Our target is a glutathione S-transferase from the fungal family Magnaporthaceae: MAPFATIYAYPDNPRVKRAQVIAALNGLELHVPGPDEWQFGVANQAPEWKAKFPLGKVPAMETADGLRVTEGGAICAHIAGSGPLADQLLGKTVAERSLVWRWSLFADSELVGSVIPVLIGYVFKLAPANPAAHDAAAAGLQRALVALDAEFKDGKAFLVGDKLSMADVMVGGALFFAAGFMLDEEMAKAAPNVVKYMAGLSTIPEIKNVFGEWKPTAVRIPKE

Our starting binder is a nanobody, numbered straight along its chain rather than by an antibody scheme: QVQLVESGGGLVQAGGSLRLSCTASGRTGGIVGMAWFRQAPGKEREFLATVLWIDGSTYYMDSVKGRFTISRDKGKNTVYLQMDSLKPEDTAVYYCTAVQGFINPKQYWGQGTQVTVSS

The two are predicted to dock like this:
Amino acid sequence: MAPFATIYAYPDNPRVKRAQVIAALNGLELHVPGPDEWQFGVANQAPEWKAKFPLGKVPAMETADGLRVTEGGAICAHIAGSGPLADQLLGKTVAERSLVWRWSLFADSELVGSVIPVLIGYVFKLAPANPAAHDAAAAGLQRALVALDAEFKDGKAFLVGDKLSMADVMVGGALFFAAGFMLDEEMAKAAPNVVKYMAGLSTIPEIKNVFGEWKPTAVRIPKE
Amino acid sequence: QVQLVESGGGLVQAGGSLRLSCTASGRTGGIVGMAWFRQAPGKEREFLATVLWIDGSTYYMDSVKGRFTISRDKGKNTVYLQMDSLKPEDTAVYYCTAVQGFINPKQYWGQGTQVTVSS
């Protein structure tokens, strides 16, 4: 009847999509308010909101029981731990838990973090093109992609153990995001194992329903 | 559908100051940032300053750093451009722009406000 949690975010937030996949895997219902119900940019700066979430930032989660969680990875971890697949999603042993954390941090720092700096000038066009920033983003993303590709040399289907975990959702979500503009077909040729991995992930219903087909952009956004 | 309205332009003597404002209205959910541009007669529109909604980060064209300051009104979709130490070469139409959405961003522009700096 009531949802497991409400997540406040800006529309189309890729970090929220990862949380939605994890919730679906655990059979948990999330409420993500639309702009008519909660307006990003205004509501998150109101005093009553900031009394709950002092940084005024999104994504921010409040559970039905009143727990407040910020940081996208922590939100995902809480949802992962709150349902029947908790051990699978978070890892059962200390080693598995360490690797789930490793890959979750890698997804945000090495994959998402490599492409965030070019959004303002190349995607949003709110600043002039910066070829040096574009070069740095491409190099960082390629370095991360090659490292990730090596992880799949043995043909394994998942990052941690033999079953889908939060590591796969975090890394997969980052690759869906990057494939929209910086991760192009040419870059993907250098990471054939990652391509195979993502094809496999895209067959999983909860991932397919939220993210759709993974497809590197044909040509990277021009540096110009 | 976002409408942007600039205000605060006018005539000012060199060395003076003006404060421009721009308010976004309509379906404003999902604005990711707002910026100021200007266009002098016979020249291309040029970037001046940006503020991002996500973290409040600001970016400036080098030529206006130290003279111009962009800020946002907390709780509103309004941005300001404080312009100090104005010069005749700052004479231009000043435009506000906003970008909405991450996946398929859409950019909106205001009608512009005239700033004239007399010597």
């Amino acid at each position: 009847m009531a949802p497991f949690a409400t997540i406040y975010a800006y529309p189309d937030n890729p970090r929220v999509k990862r949380a939605q996949v994890i919730a679906a895997l655990n059979g948990l219902e999330l409420h993500v308010p639309g702009p008519d119900e909660w307006q990003f940019g205004v509501a998150n700066q109101a005093p009553e909101w900031k009394a709950k979430f002092p940084l005024g930032k999104v994504p921010a989660m409040e559970t039905a029981d009143g727990l407040r969680v910020t940081e996208g990875g922590a939100i995902c971890a809480h949802i992962a731990g709150s349902g029947p697949l908790a051990d699978q999603l978070l890892g059962k042993t200390v080693a598995e838990r360490s690797l789930v954390w490793r890959w979750s941090l890698f997804a945000d720092s090495e994959l998402v973090g490599s492409v965030i700096p070019v959004l303002i000038g190349y995607v949003f066009k709110l600043a002039p093109a910066n070829p040096a920033a574009h070069d740095a983003a491409a190099a960082g993303l390629q370095r991360a992609l090659v490292a990730l590709d090596a992880e799949f040399k043995d043909g394994k289907a998942f990052l941690v153990g033999d079953k889908l975990s939060m590591a796969d959702v975090m890394v997969g979500g980052a690759l869906f995001f990057a494939a929209g503009f910086m991760l192009d077909e040419e870059m993907a040729k250098a990471a054939p194992n990652v391509v195979k991995y993502m094809a496999g992930l895209s067959t999983i219903p909860e991932i397919k329903n939220v993210f759709g087909e993974w497809k590197p952009t044909a040509v990277r956004i021009p540096k110009e | 559908q976002v409408q942007l309205v600039e205000s605060g332009g006018g005539l000012v003597q060199a060395g003076g100051s003006l404060r421009l404002s721009c308010t976004a209205s309509g379906r404003t959910g999902g604005i990711v940032g707002m910026a100021w541009f200007r266009q002098a007669p016979g020249k291309e529109r040029e970037f001046l300053a940006t503020v991002l909604w996500i973290d409040g980060s600001t970016y400036y064209m080098d030529s206006v750093k130290g003279r111009f300051t962009i800020s946002r009104d907390k709780g509103k979709n309004t941005v300001y451009l404080q312009m100090d130490s104005l010069k005749p070469e700052d004479t231009a139409v000043y435009y506000c722009t906003a970008v909405q959405g991450f996946i398929n961003p859409k950019q909106y522009w205001g009608q512009g406000t005239q700033v004239t700096v007399s010597s």

The site combines the target's loop residues Y10 to D12 and Q39 to V42 with a largely hydrophobic stretch running from a helix at L119 into a loop at P128. The nanobody meets it with all three CDR loops and part of its framework. Every structure and binding outcome here comes from computation, not experiment. We make each design from the best one so far, which we'll call the template.

We begin with G29R, in CDR1, and the predicted consequence for complex formation is a large loss. The glycine only grazes the target's P35 and Q39. With arginine there, the nanobody finds no reliable placement, so we have no new contacts to read. Perhaps the loop needs glycine's small size or its backbone freedom.

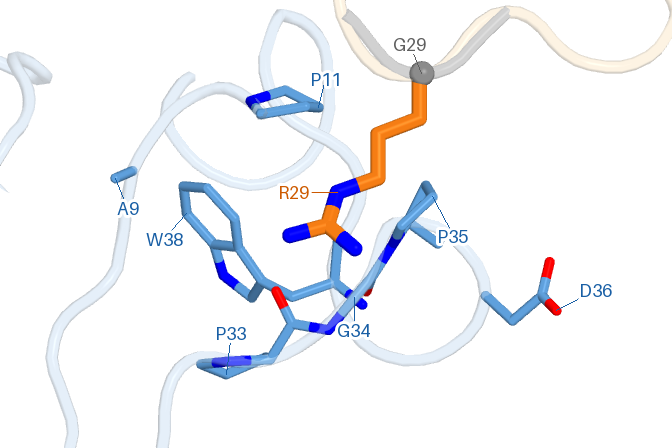
G29R laid onto the earlier pose near the target's P11, P35 and D36, with the old residue gray, the new one orange and the target's residues blue. Throughout, dashed lines are the polar contacts of just the one model drawn; the text goes by what most predictions agree on, which may be fewer bonds.

Next comes V99A, in CDR3, and the computed verdict is beneficial. Alanine rests against the target's F124 and L126, just as valine does. Around it, the binder's A35 now meets L126, its I103 reaches F177, and its Q107 hydrogen-bonds to the backbone of K125, although its T50 loses I120. The smaller side chain plausibly lets the two surfaces settle closer. This becomes the template.

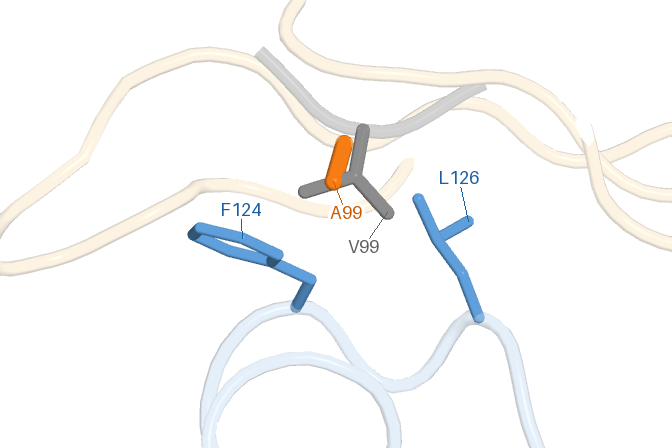
V99A beside the target's F124 and L126.

With I103R, also in CDR3, the expected effect on affinity is detrimental. Isoleucine lies against the target's D12, P14 and F177. You might expect arginine to pair with that aspartate, but it merely skims a mostly nonpolar patch that includes F176, F177 and F181. We seem to give up packing with no salt bridge in return, so the template stays.

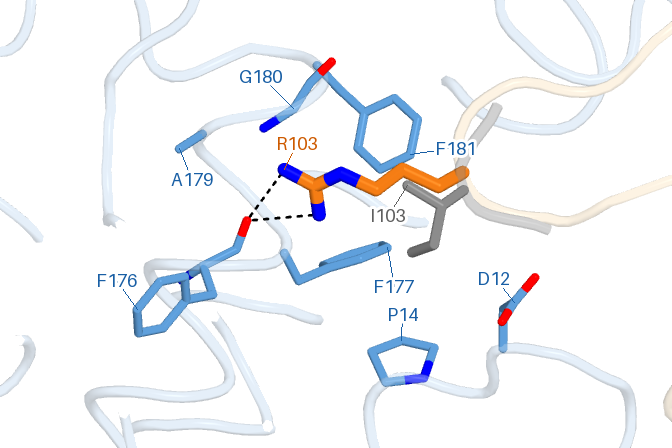
I103R with the target's D12, P14, F177 and their neighbors.

Q107H, near the end of CDR3, is predicted to bind about as tightly as the template. Glutamine hydrogen-bonds to the backbone of the target's K125. Histidine bonds instead to the backbone of V123 and F124, and lays its ring against F124 and K125. Meanwhile the binder's V32 loses the target's Y10. The added contacts bring no clear advantage, and we keep glutamine.

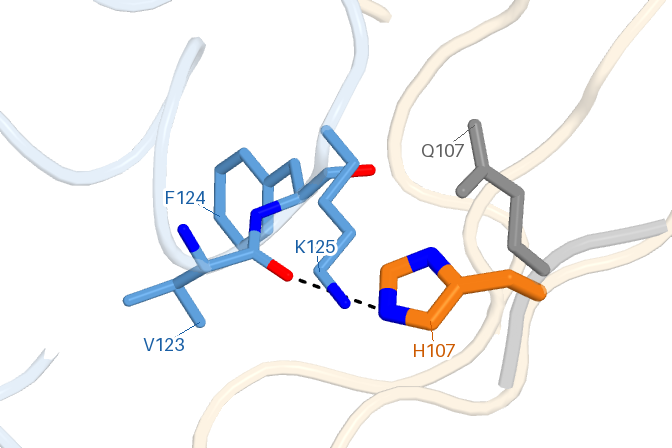
Q107H beside the target's V123, F124 and K125.

For F102W, in CDR3, the modelled consequence for binding is a loss. Phenylalanine sits in a hydrophobic pocket formed by the target's Y10, P14, L119, F124 and F177. Tryptophan touches the same residues, but the binder's V32 comes off Y10 and its I103 comes off P14. The larger ring may be nudging its neighbors away, and we leave it behind.

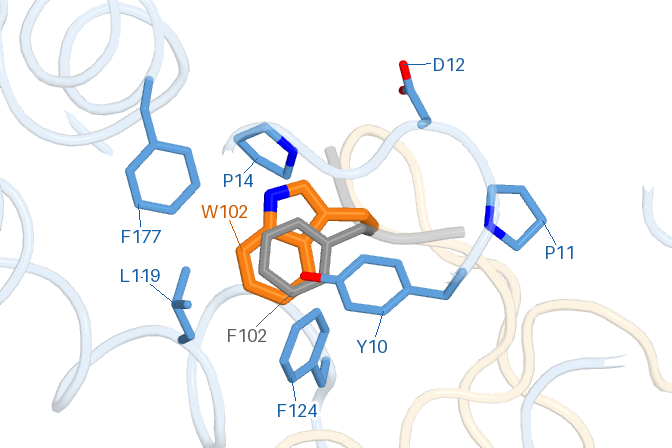
F102W among the target's Y10, P14, L119, F124 and F177.

Over in CDR2 we try I54V, and the predicted verdict is inconsequential. In this template, isoleucine only brushes the target's F40 and K57, and valine does the same. Removing a methyl group presumably costs little where the side chain is hardly engaged. The template is unchanged.

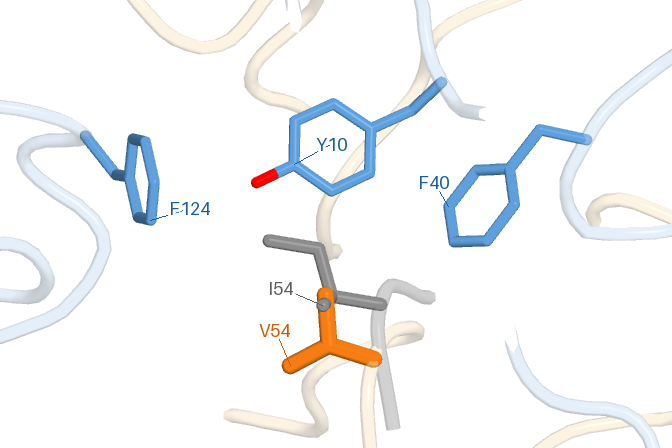
I54V with the target's Y10, F40 and F124.

Now we combine L52Q and Y59W in CDR2 with P105S in CDR3, and the computed effect on affinity is strongly detrimental. Glutamine still meets the target's I120, but puts a polar amide where leucine offers a hydrocarbon. Tryptophan finds no stable partner, whereas tyrosine rests on the target's A127. Serine keeps the target's F124 but loses V123, along with proline's rigidity. Any of these could hurt against such a greasy surface, and we can't divide the blame. We keep none.

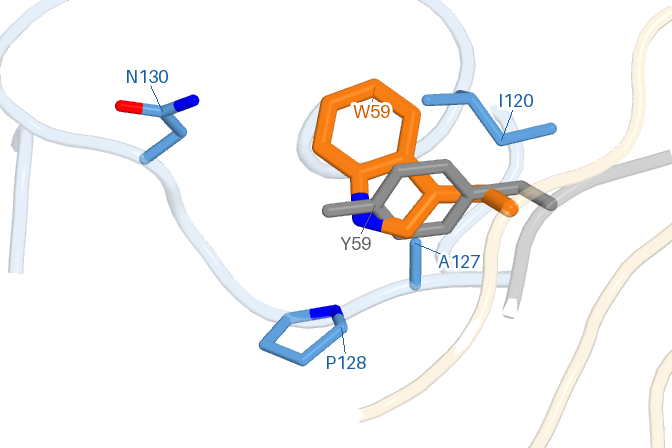
Y59W near the target's I120, A127 and P128.

W53L and D55S in CDR2, together with G101S in CDR3, are expected to make the binder neither tighter nor looser. Tryptophan covers the target's F40 and G41, while leucine only grazes F40. Position 55 gives up a faint contact with the target's K57, and position 101 trades a light touch on F124 for one on D12. The big ring at 53 looks dispensable, unless its partners are compensating. We stay with the template.

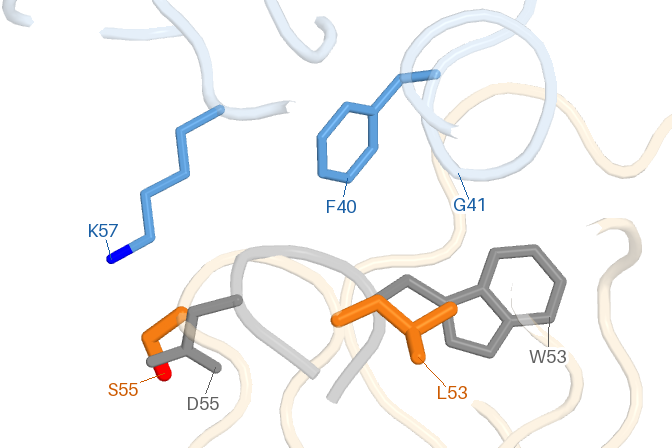
W53L and D55S with the target's F40, G41 and K57.

Y59F, by itself, makes no predicted difference to complex formation. The tyrosine leans on the target's A127, and the phenylalanine lightly touches I120 instead. That suggests the hydroxyl contributes little here, and we have no reason to switch.

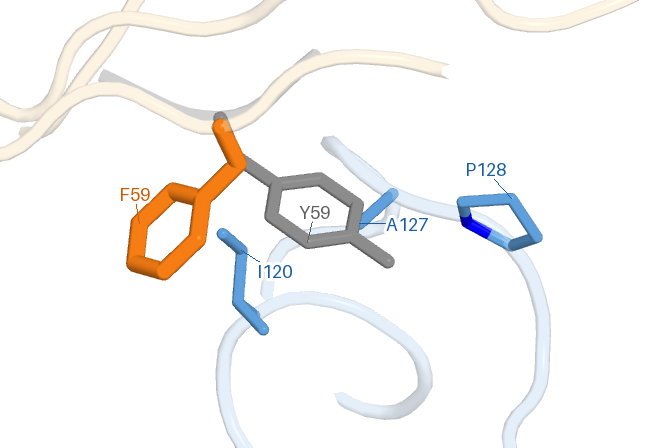
Y59F near the target's I120, A127 and P128.

We then take V32I, W53F and Q107H together, one in each CDR, and the modelled verdict is beneficial. Valine at 32 touches the target's Y10 and F124, and isoleucine holds on to F124. Phenylalanine at 53 sits more lightly on the target's F40 and G41 than tryptophan does. Histidine at 107 again bonds to the target's backbone at V123 and F124 and presses against F124 and K125.

Remember that Q107H alone is predicted to be neutral. The gain may come from the other substitutions or from the combination, and the contacts don't settle which. All three enter the template.

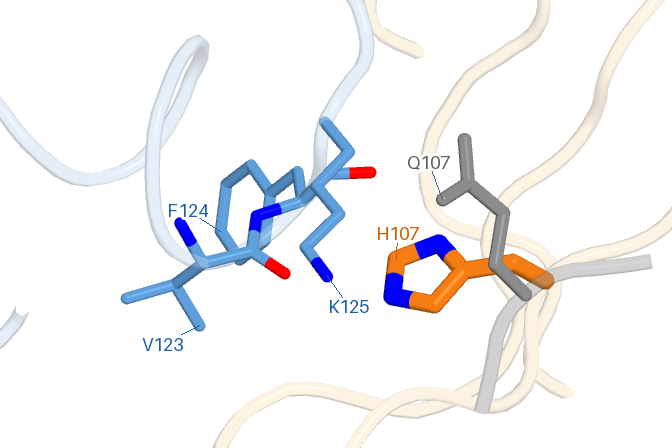
Q107H against the target's V123, F124 and K125.

For I103T, the predicted effect on affinity is beneficial. Isoleucine in this template contacts the target's P14 and F177. Threonine lets go of P14, keeps F177, and hydrogen-bonds to D12 through both its side chain and its backbone. Unlike the long arginine we saw here, it seems suited to this boundary, with a hydroxyl for the acid and a methyl for the ring. We carry it forward.

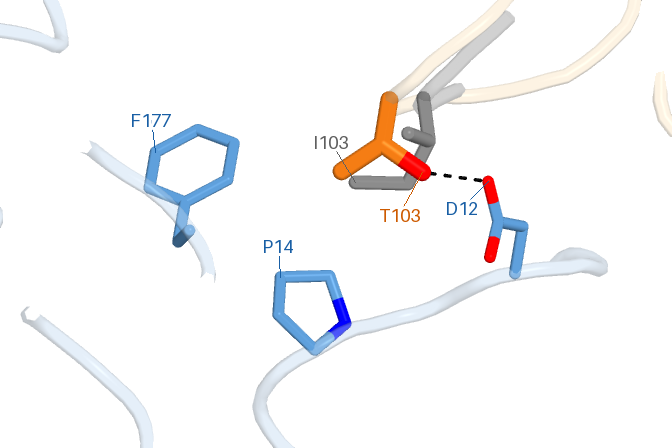
I103T with the target's D12, P14 and F177.

F102N is predicted to make a much looser binder than the template. Asparagine touches and hydrogen-bonds to the target's Y10, but abandons P14, L119, F124 and F177. The binder's T103 also loses its backbone bond to D12, and CDR2 loses packing on the target's F40 and F124. A hydrogen bond is apparently poor payment for an emptied hydrophobic pocket. Taken with the tryptophan, this suggests the pocket wants something of phenylalanine's size, and we keep it.

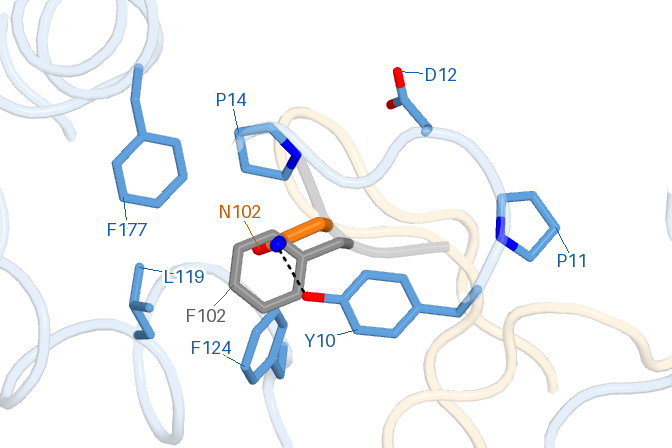
F102N among the target's Y10, P14, L119, F124 and F177.

Back in CDR1, the computed consequence of G30R is a large loss in binding. Glycine just skims the target's P11 and F40. Arginine forms a salt bridge with the target's D12, lies against Y10 and adds a backbone hydrogen bond to it, which all sounds attractive. But the binder's F53 comes off F40, and its I54 shifts there from Y10 and F124. Making room for arginine probably disturbs more than the new bonds repay, so glycine stays.

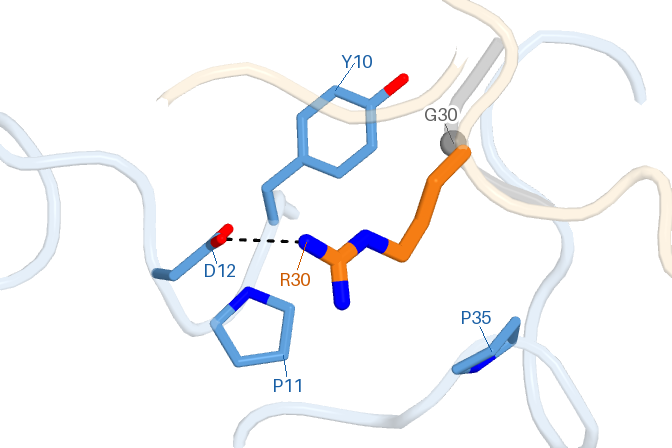
G30R with the target's Y10, P11, D12 and P35.

For R27H, Y59H and G101I, spread across the three CDRs, the predicted verdict is strongly detrimental. Histidine at 27 forfeits arginine's salt bridge with the target's D36, and histidine at 59 loses tyrosine's contact with I120. Isoleucine at 101 adds packing on the target's Y10 and F124, where glycine only grazes P11. The binder's T28 also loses its hydrogen bond to the target's Q39. Lost contacts and crowding are both plausible causes, but we can't separate them. The template stands.

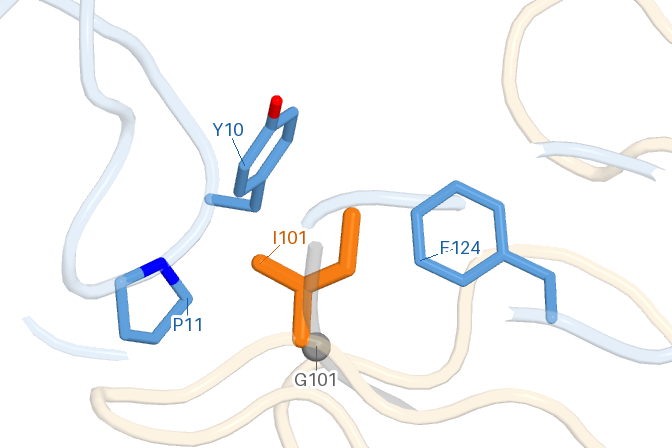
G101I with the target's Y10, P11 and F124.

A99V restores the original valine, and the expected effect on affinity is strongly detrimental. Either residue touches the target's F124 and L126. With valine, though, the binder's A35 loses L126, its T28 loses Q39 and its F53 loses F40, despite some new packing by its I54 and F102. This supports the idea that extra bulk at 99 props the surfaces apart. We keep alanine.

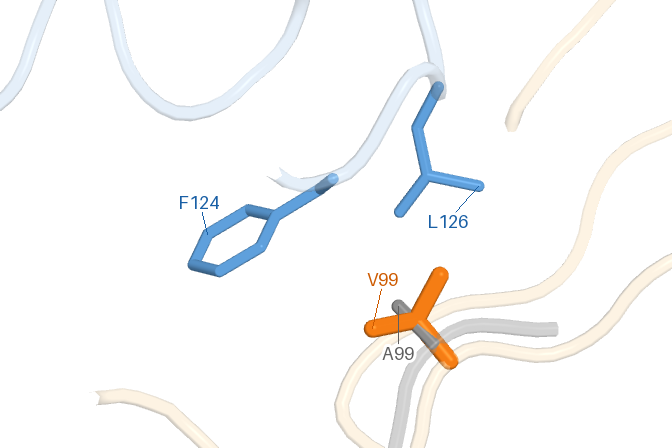
A99V beside the target's F124 and L126.

T28S, I54L and A99V together are predicted to give a looser binder. Serine at 28 only brushes the target's Q39, where threonine makes a hydrogen bond. Leucine at 54 keeps the target's Y10 and swaps F124 for F40. Valine retains alanine's partners, but the binder's A35 again loses the target's L126, and its H107 comes off K125. Valine is the natural suspect, though the loss is smaller than with A99V alone, so the other substitutions may partly cushion it. None is adopted.

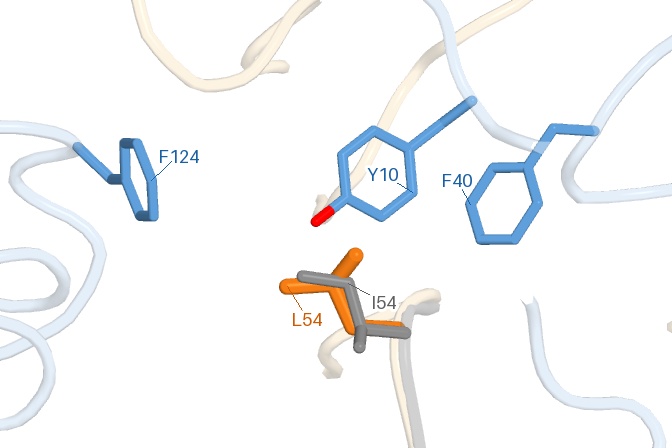
I54L with the target's Y10, F40 and F124.

With G29L, the modelled consequence for complex formation is a large loss. Leucine settles against the target's P35, which glycine hardly reaches. However, the neighboring T28 loses its bond to the target's Q39, and the binder's F53 and I54 slip off F40 and Y10. Since both a charged and a hydrophobic side chain fare badly here, size or backbone shape is the likelier problem. Glycine remains.

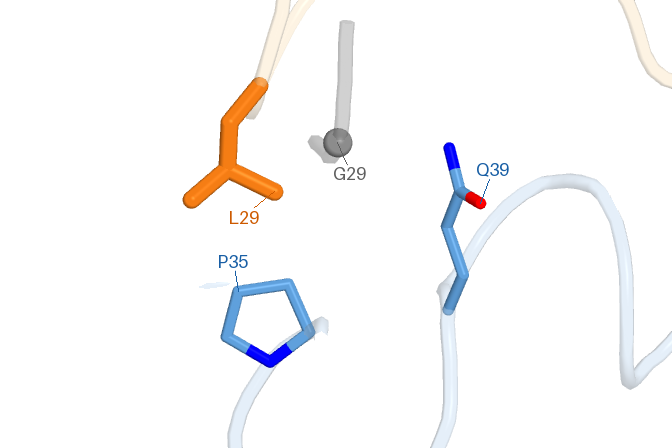
G29L beside the target's P35 and Q39.

That brings us to the best design, which carries V32I, W53F, V99A, I103T and Q107H and is predicted to bind far better than our starting nanobody, with a confidently modelled interface: QVQLVESGGGLVQAGGSLRLSCTASGRTGGIIGMAWFRQAPGKEREFLATVLFIDGSTYYMDSVKGRFTISRDKGKNTVYLQMDSLKPEDTAVYYCTAAQGFTNPKHYWGQGTQVTVSS

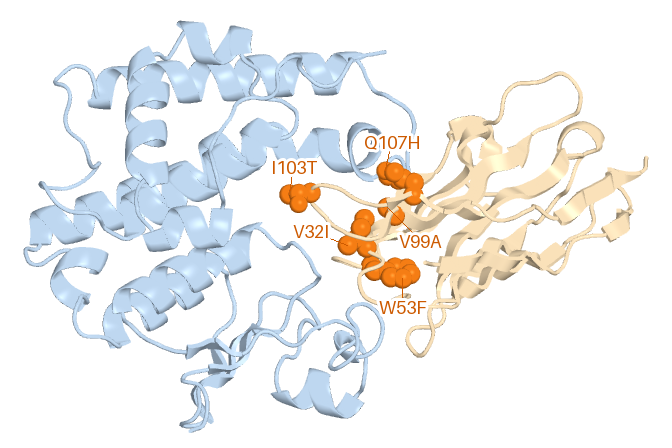
The final complex, with the target pale blue, the binder pale orange and the side chains that differ from the start as orange spheres.

So what does this target want? The predictions favor a close fit centered on CDR3: phenylalanine at 102 in the hydrophobic pocket, a small alanine at 99 against the target's F124 and L126, and threonine at 103, bonding to its D12 while touching its F177. They also favor I32, F53 and H107 in the binder, though only as a set.

Around that core, the best model has the binder's F47, L52, Y59 and P105 covering the target's hydrophobic stretch from I120 to P128, while its R27 and T28 make polar contacts with the target's D36 and Q39. Their individual worth is less certain, since none is removed outright on its own. Modest trims at 54 and 59 look tolerable.

The predictions disfavor bulky replacements for the binder's glycines at 29 and 30, valine at 99, a larger ring or a small polar residue at 102, and arginine at 103. On this surface, they favor side chains that fit while leaving their neighbors' contacts in place.